Researcher: The target is a radical SAM protein from Eubacteriales, possibly a single domain: MLRELVNKLYDKAVDLAIETSGFFQFDRVKDILEKLNLIFIDIKHMDDSKHRFYTGVGNKNILENISRLKELKVPVVVRIPVIYGVNSDKENIKKTAGFIKDNLDKPKLELLPYHSFGDSKYEVLGLEKPSPKFKVPSQECLRELCKIIENEGVQLVNYR

The starting design is a 64-residue minibinder: MEIQFFVDKKGNKLYLVYDPDRGEYALFVDDKELGEDFILYVRPKEGKAKIISLEDFVELLRFL

Computed backbone of the complex, before any changes:
């Protein structure tokens, strides 16, 4: 379905952007991704076990796919949906920034405060994980995380 | 907020969804062959503020 949609819209008077978890077989989507004008891809946690606990899948395939996005000429923005007490620790954010700096040509990172509609997405997707109420990070928490990212030399962006 | 728009014979699903963070509508794609979900954003190119033609949009729906 996605391939057919992109092929119908590709080379029209439109720009195409995609948002994805990054959990896919890269070679099966490469032809689709190269037709896009922008790719948003999430890193929810750098710890594989924590990523699996909160999302239902590990991060290894996702991180490998992100490292391969440099094979494309398409702009990439890595996004962190920041959930207080889940992925909001300084160590995790520093590891995320370091990873994208080392693996992307023009590393761009966006921090997103968690929103309640993200819970609906997990429910629609049928992910079988404990679903504690996720908490919105404070502006002070976000500001501290932004400083860490800047200190790692990664460009902060806002596509809102 | 989601509205189921189409389900094909393979179980692929297409939804028109509103993203309040971006302030725009998008297509949520549940692709069974790729085994993953995608959100596809479609925007007019700068300086070409026209919508995809009605014919292109109808053909997109028939393709599904």
């Amino acid at each position: 379905m996605l391939r057919e949609l992109v092929n119908k819209l590709y080379d029209k008077a439109v720009d195409l952007a995609i948002e994805t978890s990054g959990f896919f077989q890269f070679d099966r989507v490469k032809d689709i991704l190269e037709k896009l004008n922008l790719i948003f891809i999430d890193i929810k946690h750098m710890d594989d076990s924590k990523h699996r606990f909160y999302t239902g899948v590990g991060n290894k395939n996702i991180l490998e796919n992100i490292s391969r996005l440099k094979e494309l000429k398409v702009p990439v923005v890595v996004r962190i949906p920041v959930i207080y007490g889940v992925n909001s620790d300084k160590e995790n954010i520093k590891k995320t920034a370091g990873f994208i700096k080392d693996n992307l040509d023009k590393p761009k990172l966006e921090l997103l405060p968690y929103h309640s509609f993200g819970d609906s997405k997990y429910e629609v997707l049928g992910l079988e994980k404990p679903s504690p109420k996720f908490k919105v990070p404070s502006q002070e928490c976000l500001r501290e995380l932004c400083k860490i990212i800047e200190n790692e030399g990664v460009q902060l962006v806002n596509y809102r | 907020m989601e509205i189921q728009f189409f389900v094909d014979k393979k179980g692929n699903k297409l939804y028109l969804v509103y993203d309040p963070d971006r302030g725009e509508y998008a297509l949520f794609v549940d692709d069974k062959e790729l085994g993953e979900d995608f959100i596809l954003y479609v925007r007019p190119k700068e300086g070409k503020a026209k919508i995809i033609s009605l014919e292109d949009f109808v053909e997109l729906l028939r393709f599904l």

Where do they meet?

Modeller: All structures and outcomes here are computed predictions, not measurements. The binder's fourth strand pairs with the target backbone at D15, A17 and E19. Beside it, hydrophobic binder side chains cover target M1, L2 and L5, and the binder's helix lies against target K8.

Researcher: What does F63W do in that helix?

Modeller: Predicted binding is about the same, so the start remains the running best. Phenylalanine touches target E4 and K8, while the larger tryptophan touches only K8.

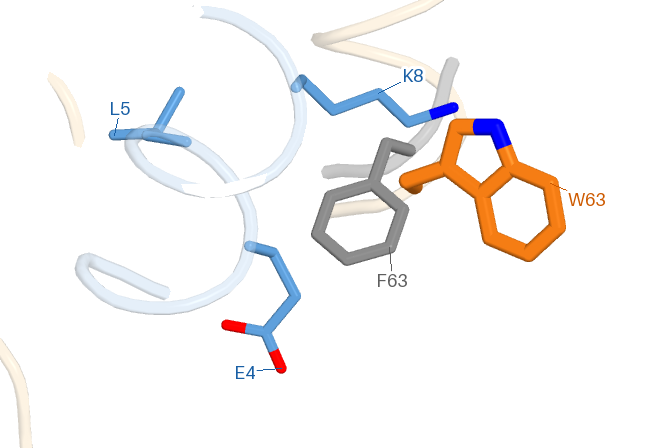
F63W beside target E4, L5 and K8, with the old side chain gray, the new one orange and target residues blue. Dashes in these pictures mark polar contacts in a single prediction; the text follows the consensus of the predictions, so the two can differ.

Researcher: And N12V/E36R?

Modeller: This mutant is far less likely to bind, by the model, and is dropped. Binder N12, in the second strand, touches target M1, and E36, in the fourth, hydrogen-bonds to target S21. The mutant cannot be placed reliably, so its contacts offer no explanation.

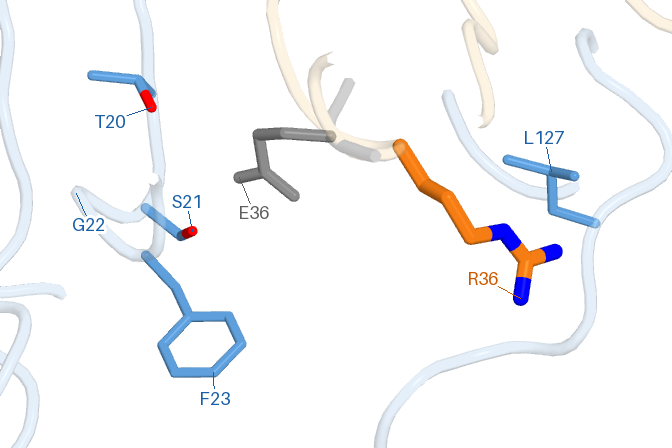
E36R with target T20, S21, G22 and F23.

Researcher: What about K48M, in a loop?

Modeller: It is expected to enhance affinity and becomes the running best. Lysine only grazes target A13, whereas methionine rests against target D15. Binder L64 also gains target L9, K12 and V14, so the benefit may involve a wider shift in fit.

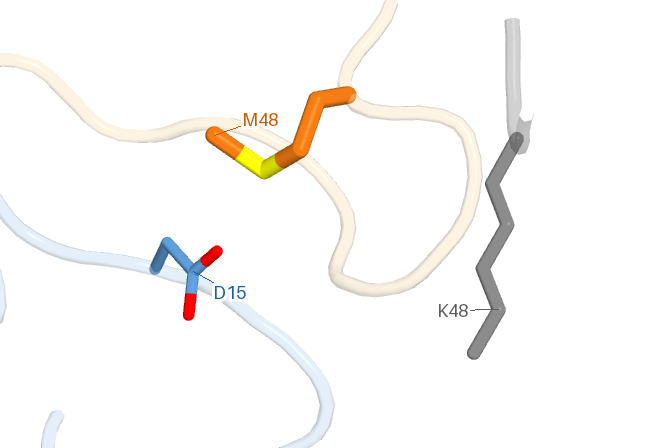
K48M near target D15, with the old binder laid onto the new pose.

Researcher: With M48 in place, how does D21R/E33M fare?

Modeller: It is about level by the score and is not kept. Both positions are in loops. D21 hardly reaches the target, while arginine forms a salt bridge with target E19 and a hydrogen bond to S120. It also approaches target R79, whose like charge may offset those gains. Position 33 keeps its backbone bond to target R28.

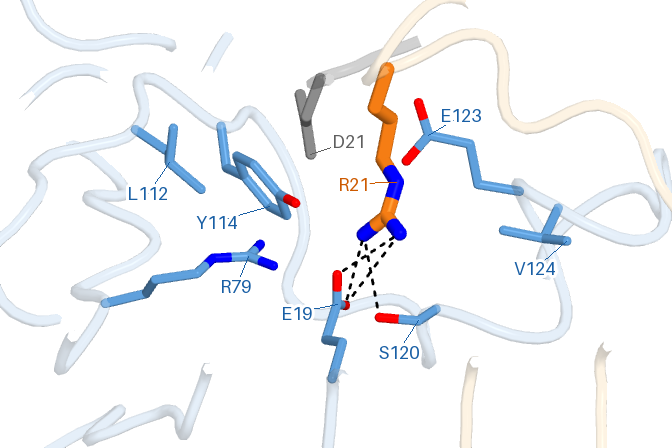
D21R among target E19, R79, S120 and E123.

Researcher: And Y41L/F57M?

Modeller: Predicted binding is stronger, and both mutations carry forward. In the pairing strand, leucine keeps the backbone bond to target A17 and replaces tyrosine's hydrogen bond to target E19 with packing. In the helix, flexible methionine reaches the hydrophobic target L9, where F57 has no lasting contact. Either change could account for the gain.

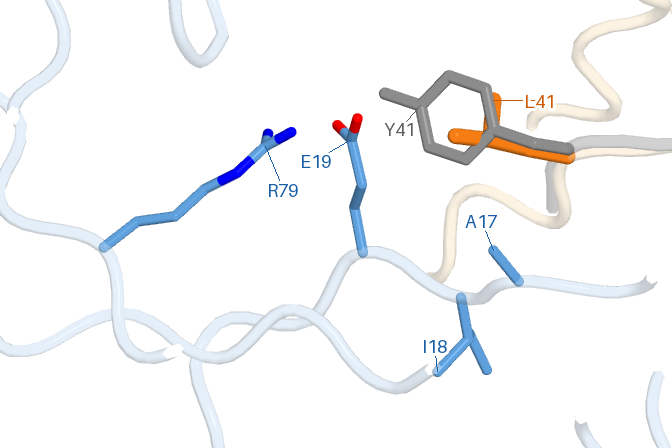
Y41L beside target A17, I18, E19 and R79.

Researcher: What happens with L41Y/L60I/L64A?

Modeller: It is inferior by the score, so the running best stands. Tyrosine restores the bond to target E19, and helix position 60 moves from target K8 to L9. At the binder's end, alanine gives up nearly all of leucine's contact with target E4, L5 and K8. That lost coverage is a plausible cost, though it is not isolated.

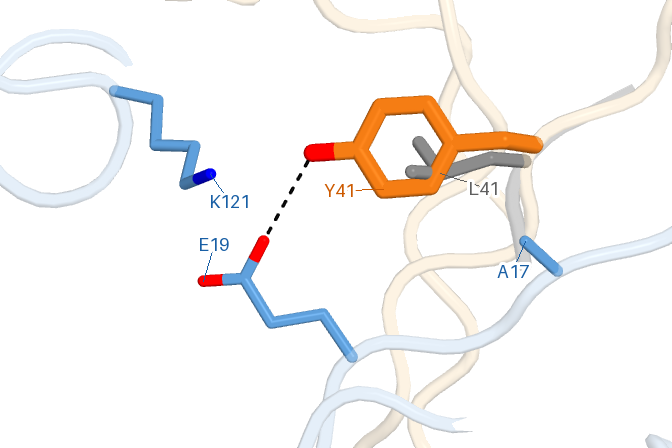
L41Y with target A17, E19 and K121.

Researcher: And L64I alone?

Modeller: Expected affinity is essentially unchanged, and L64 stays. Isoleucine covers the same target E4, L5 and K8, suggesting that either branched shape fits here.

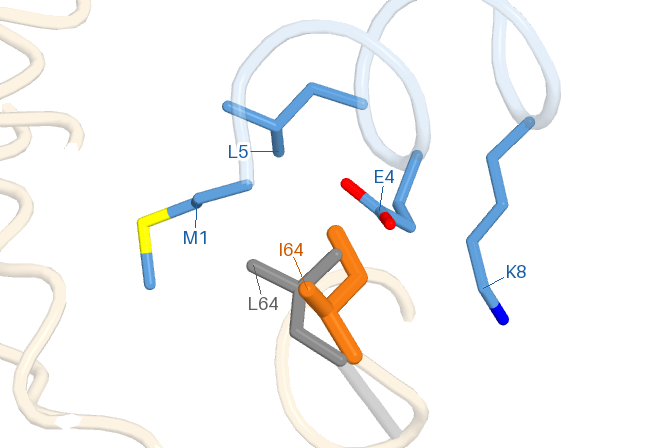
L64I beside target M1, E4, L5 and K8.

Researcher: How about L14V/R43Q?

Modeller: The pair is expected to reduce affinity and is discarded. In the second strand, the shorter valine retains target M1 but loses L5. Glutamine preserves the backbone bond to target D15, though it removes a positive charge near that acid. Either loss might matter.

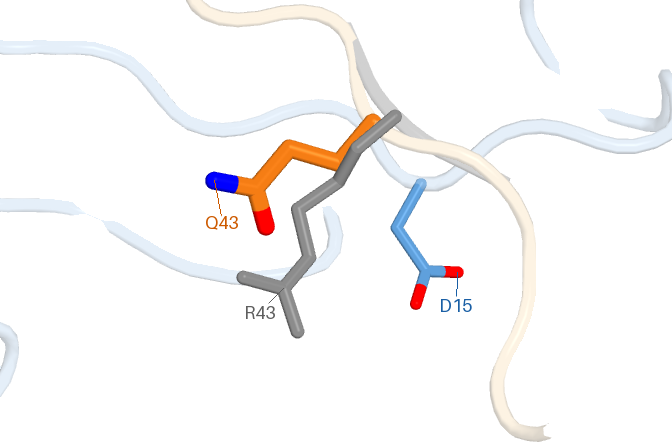
R43Q opposite target D15.

Researcher: What does D31E/F38L give?

Modeller: Weaker predicted binding, so neither is retained. In the third strand, glutamate still bonds to the backbone of target M1 and L2. In the fourth, leucine still touches target L2, I18 and T20. Binder E36 loses its bond to target S21, but other contacts appear, leaving the decline without a clear explanation.

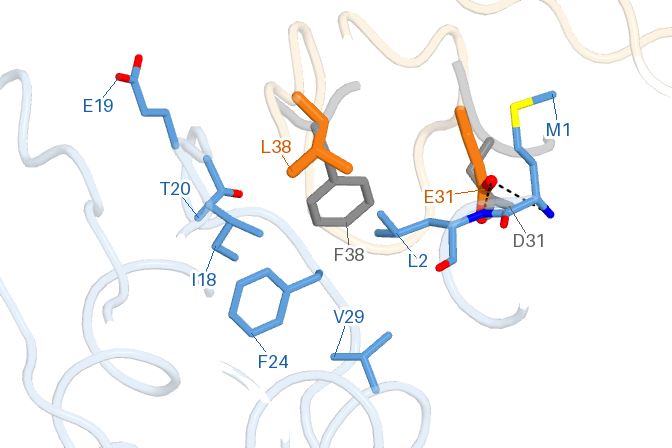
F38L and D31E with target M1, L2, I18, T20 and F24.

Researcher: And D8Y/L40A/P44V?

Modeller: By the model, it is much less likely to bind, and it is set aside. Beforehand, binder D8 touches target M1, L40 sits against target L2 and V6, and P44 skims the target strand. Alanine could leave a hydrophobic gap beside the paired strands, but the mutant has no dependable placement to confirm that.

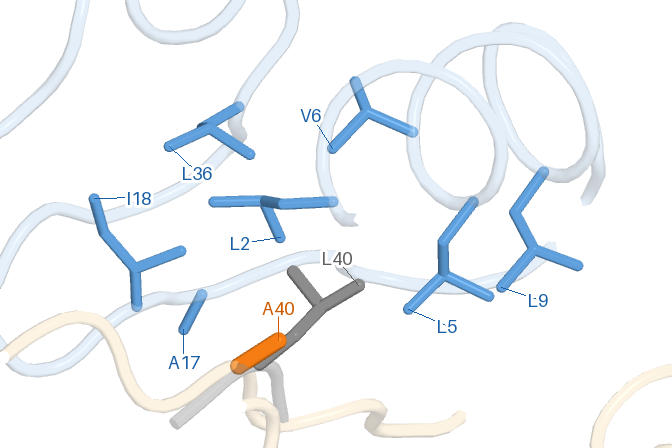
L40A amid target L2, L5, V6 and L9.

Researcher: How does N12S/R22V/I39T compare?

Modeller: It is superior by the score and becomes the running best. Serine keeps contact with target M1, and threonine keeps the backbone bond to target E19. In the loop, valine gives up arginine's hydrogen bond to the target Y159 backbone, but also removes a positive charge near target R160. Less repulsion may help, although the three mutations are not separated.

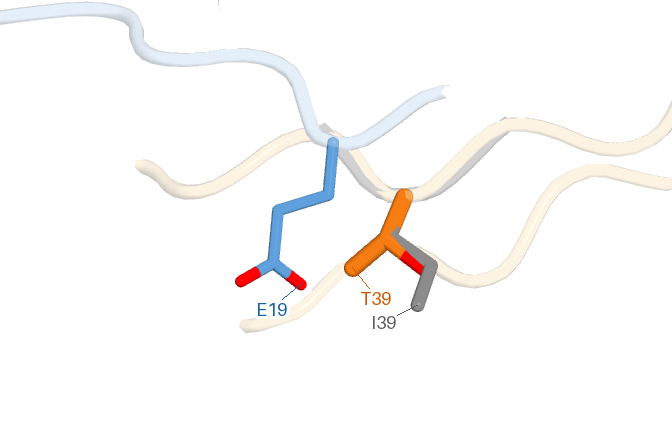
I39T opposite target E19.

Researcher: What about R43K?

Modeller: Predicted binding hardly moves, so R43 remains. Lysine preserves both the positive charge and the strand's backbone bond to target D15.

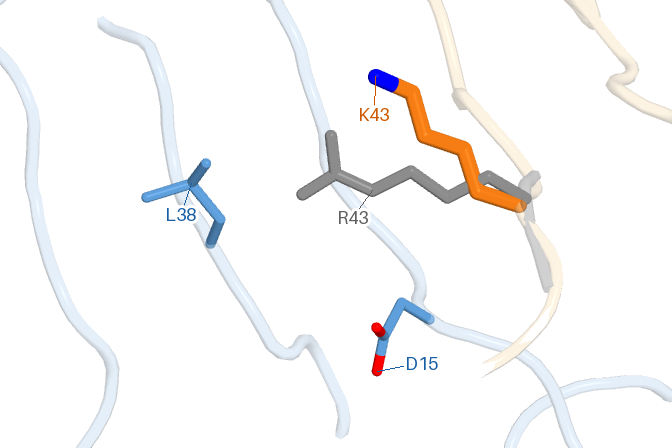
R43K with target D15 and L38.

Researcher: And L14M/F38Q?

Modeller: This mutant is expected to reduce affinity and is not adopted. Methionine keeps target M1 and L5. Glutamine still touches target L2 and hydrogen-bonds to T20, but loses the ring's contacts with I18 and F24. A polar amide probably suits this hydrophobic patch poorly, though L14M may contribute.

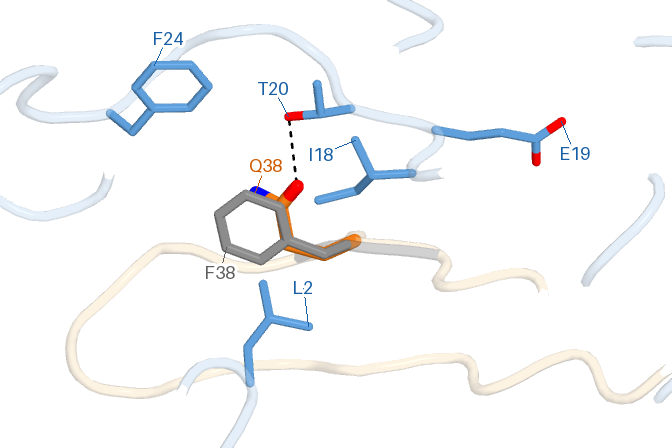
F38Q among target L2, I18, T20 and F24.

Researcher: What comes of D8A/L41F/L64F?

Modeller: Predicted binding is far weaker, and the running best holds. Alanine, in the first strand, loses target M1, while both phenylalanines keep the leucines' partners. Elsewhere, binder L14 and L40 lose target L5 and V6 respectively, and binder E33 loses a salt bridge to target R3. The bulkier rings may disturb the fit, but the contacts do not single out a cause.

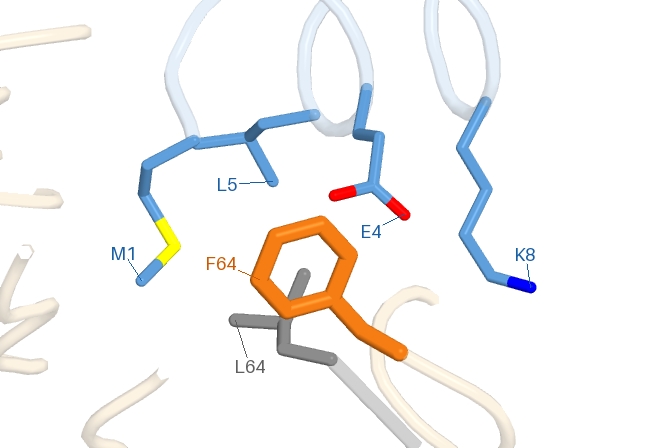
L64F by target M1, E4, L5 and K8, with the old binder laid onto the new pose.

Researcher: And V7L/M48L?

Modeller: The model rates it more likely to bind, and both are kept. V7, in the first strand, only brushes target M1, and in the running best M48 only brushes target A13. Each leucine makes fuller contact with that partner, and binder L40 gains target L5. Closer hydrophobic packing is a likely reason.

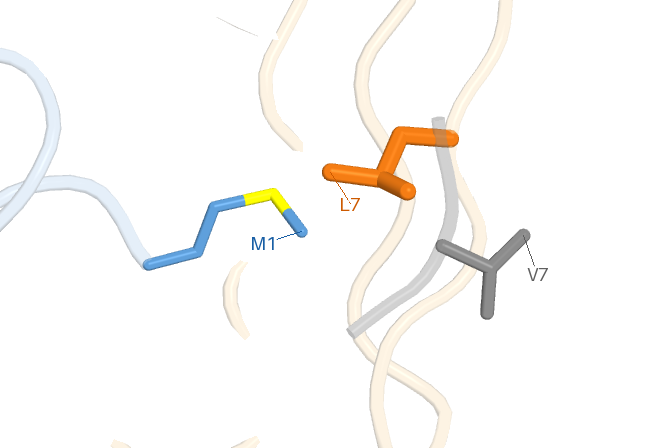
V7L next to target M1.

Researcher: What does V29K do?

Modeller: It is far inferior by the score and is rejected. Valine, in the third strand, nestles against target M1 and L2, whereas lysine holds no stable contact. Binder L7 and S12 also lose target M1, and D31 loses its bond to that residue's backbone. A long, charged side chain apparently disrupts this hydrophobic cradle.

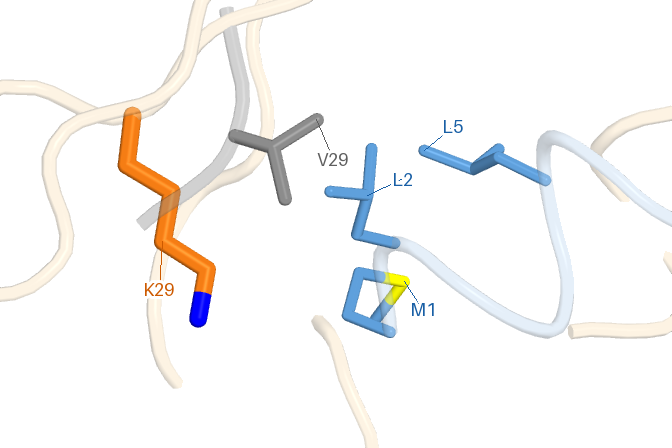
V29K with target M1, L2 and L5.

Researcher: Which design is best overall?

Modeller: The one carrying V7L/N12S/R22V/I39T/Y41L/K48L/F57M, whose predicted binding is far stronger than the start's, with a confidently modelled interface: MEIQFFLDKKGSKLYLVYDPDVGEYALFVDDKELGEDFTLLVRPKEGLAKIISLEDMVELLRFL

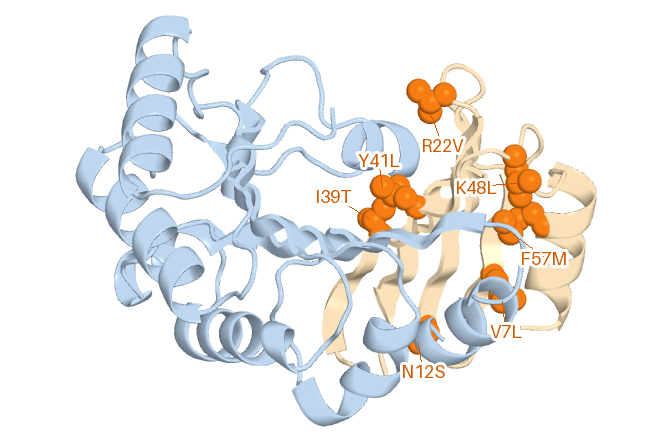
The final complex, with the target pale blue, the binder pale orange and side chains that differ from the start as orange spheres.

Researcher: So what does this target want from a binder?

Modeller: The predictions favor a paired strand beside a hydrophobic face. Binder positions 39, 41 and 43 bond to target E19, A17 and D15 through the backbone, which allows some variety. The best design has threonine at 39 and leucine at 41, and arginine or lysine serves at 43.

Around target M1 and L2, they favor valine at binder position 29, supported by L7, L14 and L34, with D31 bonding to the target backbone. Binder F38 supplies a ring for target I18 and F24, L40 covers target L5 and V6, and M57 meets target L9. A hydrophobic side chain suits position 48, and leucine or isoleucine suits 64.

The clearest thing to avoid is lysine at binder position 29. Less certainly, because the mutations come in groups, the predictions disfavor shrinking 14, 40 or 64, replacing the ring at 38, placing aromatic rings at 41 or 64, and leaving a positive charge near target R160.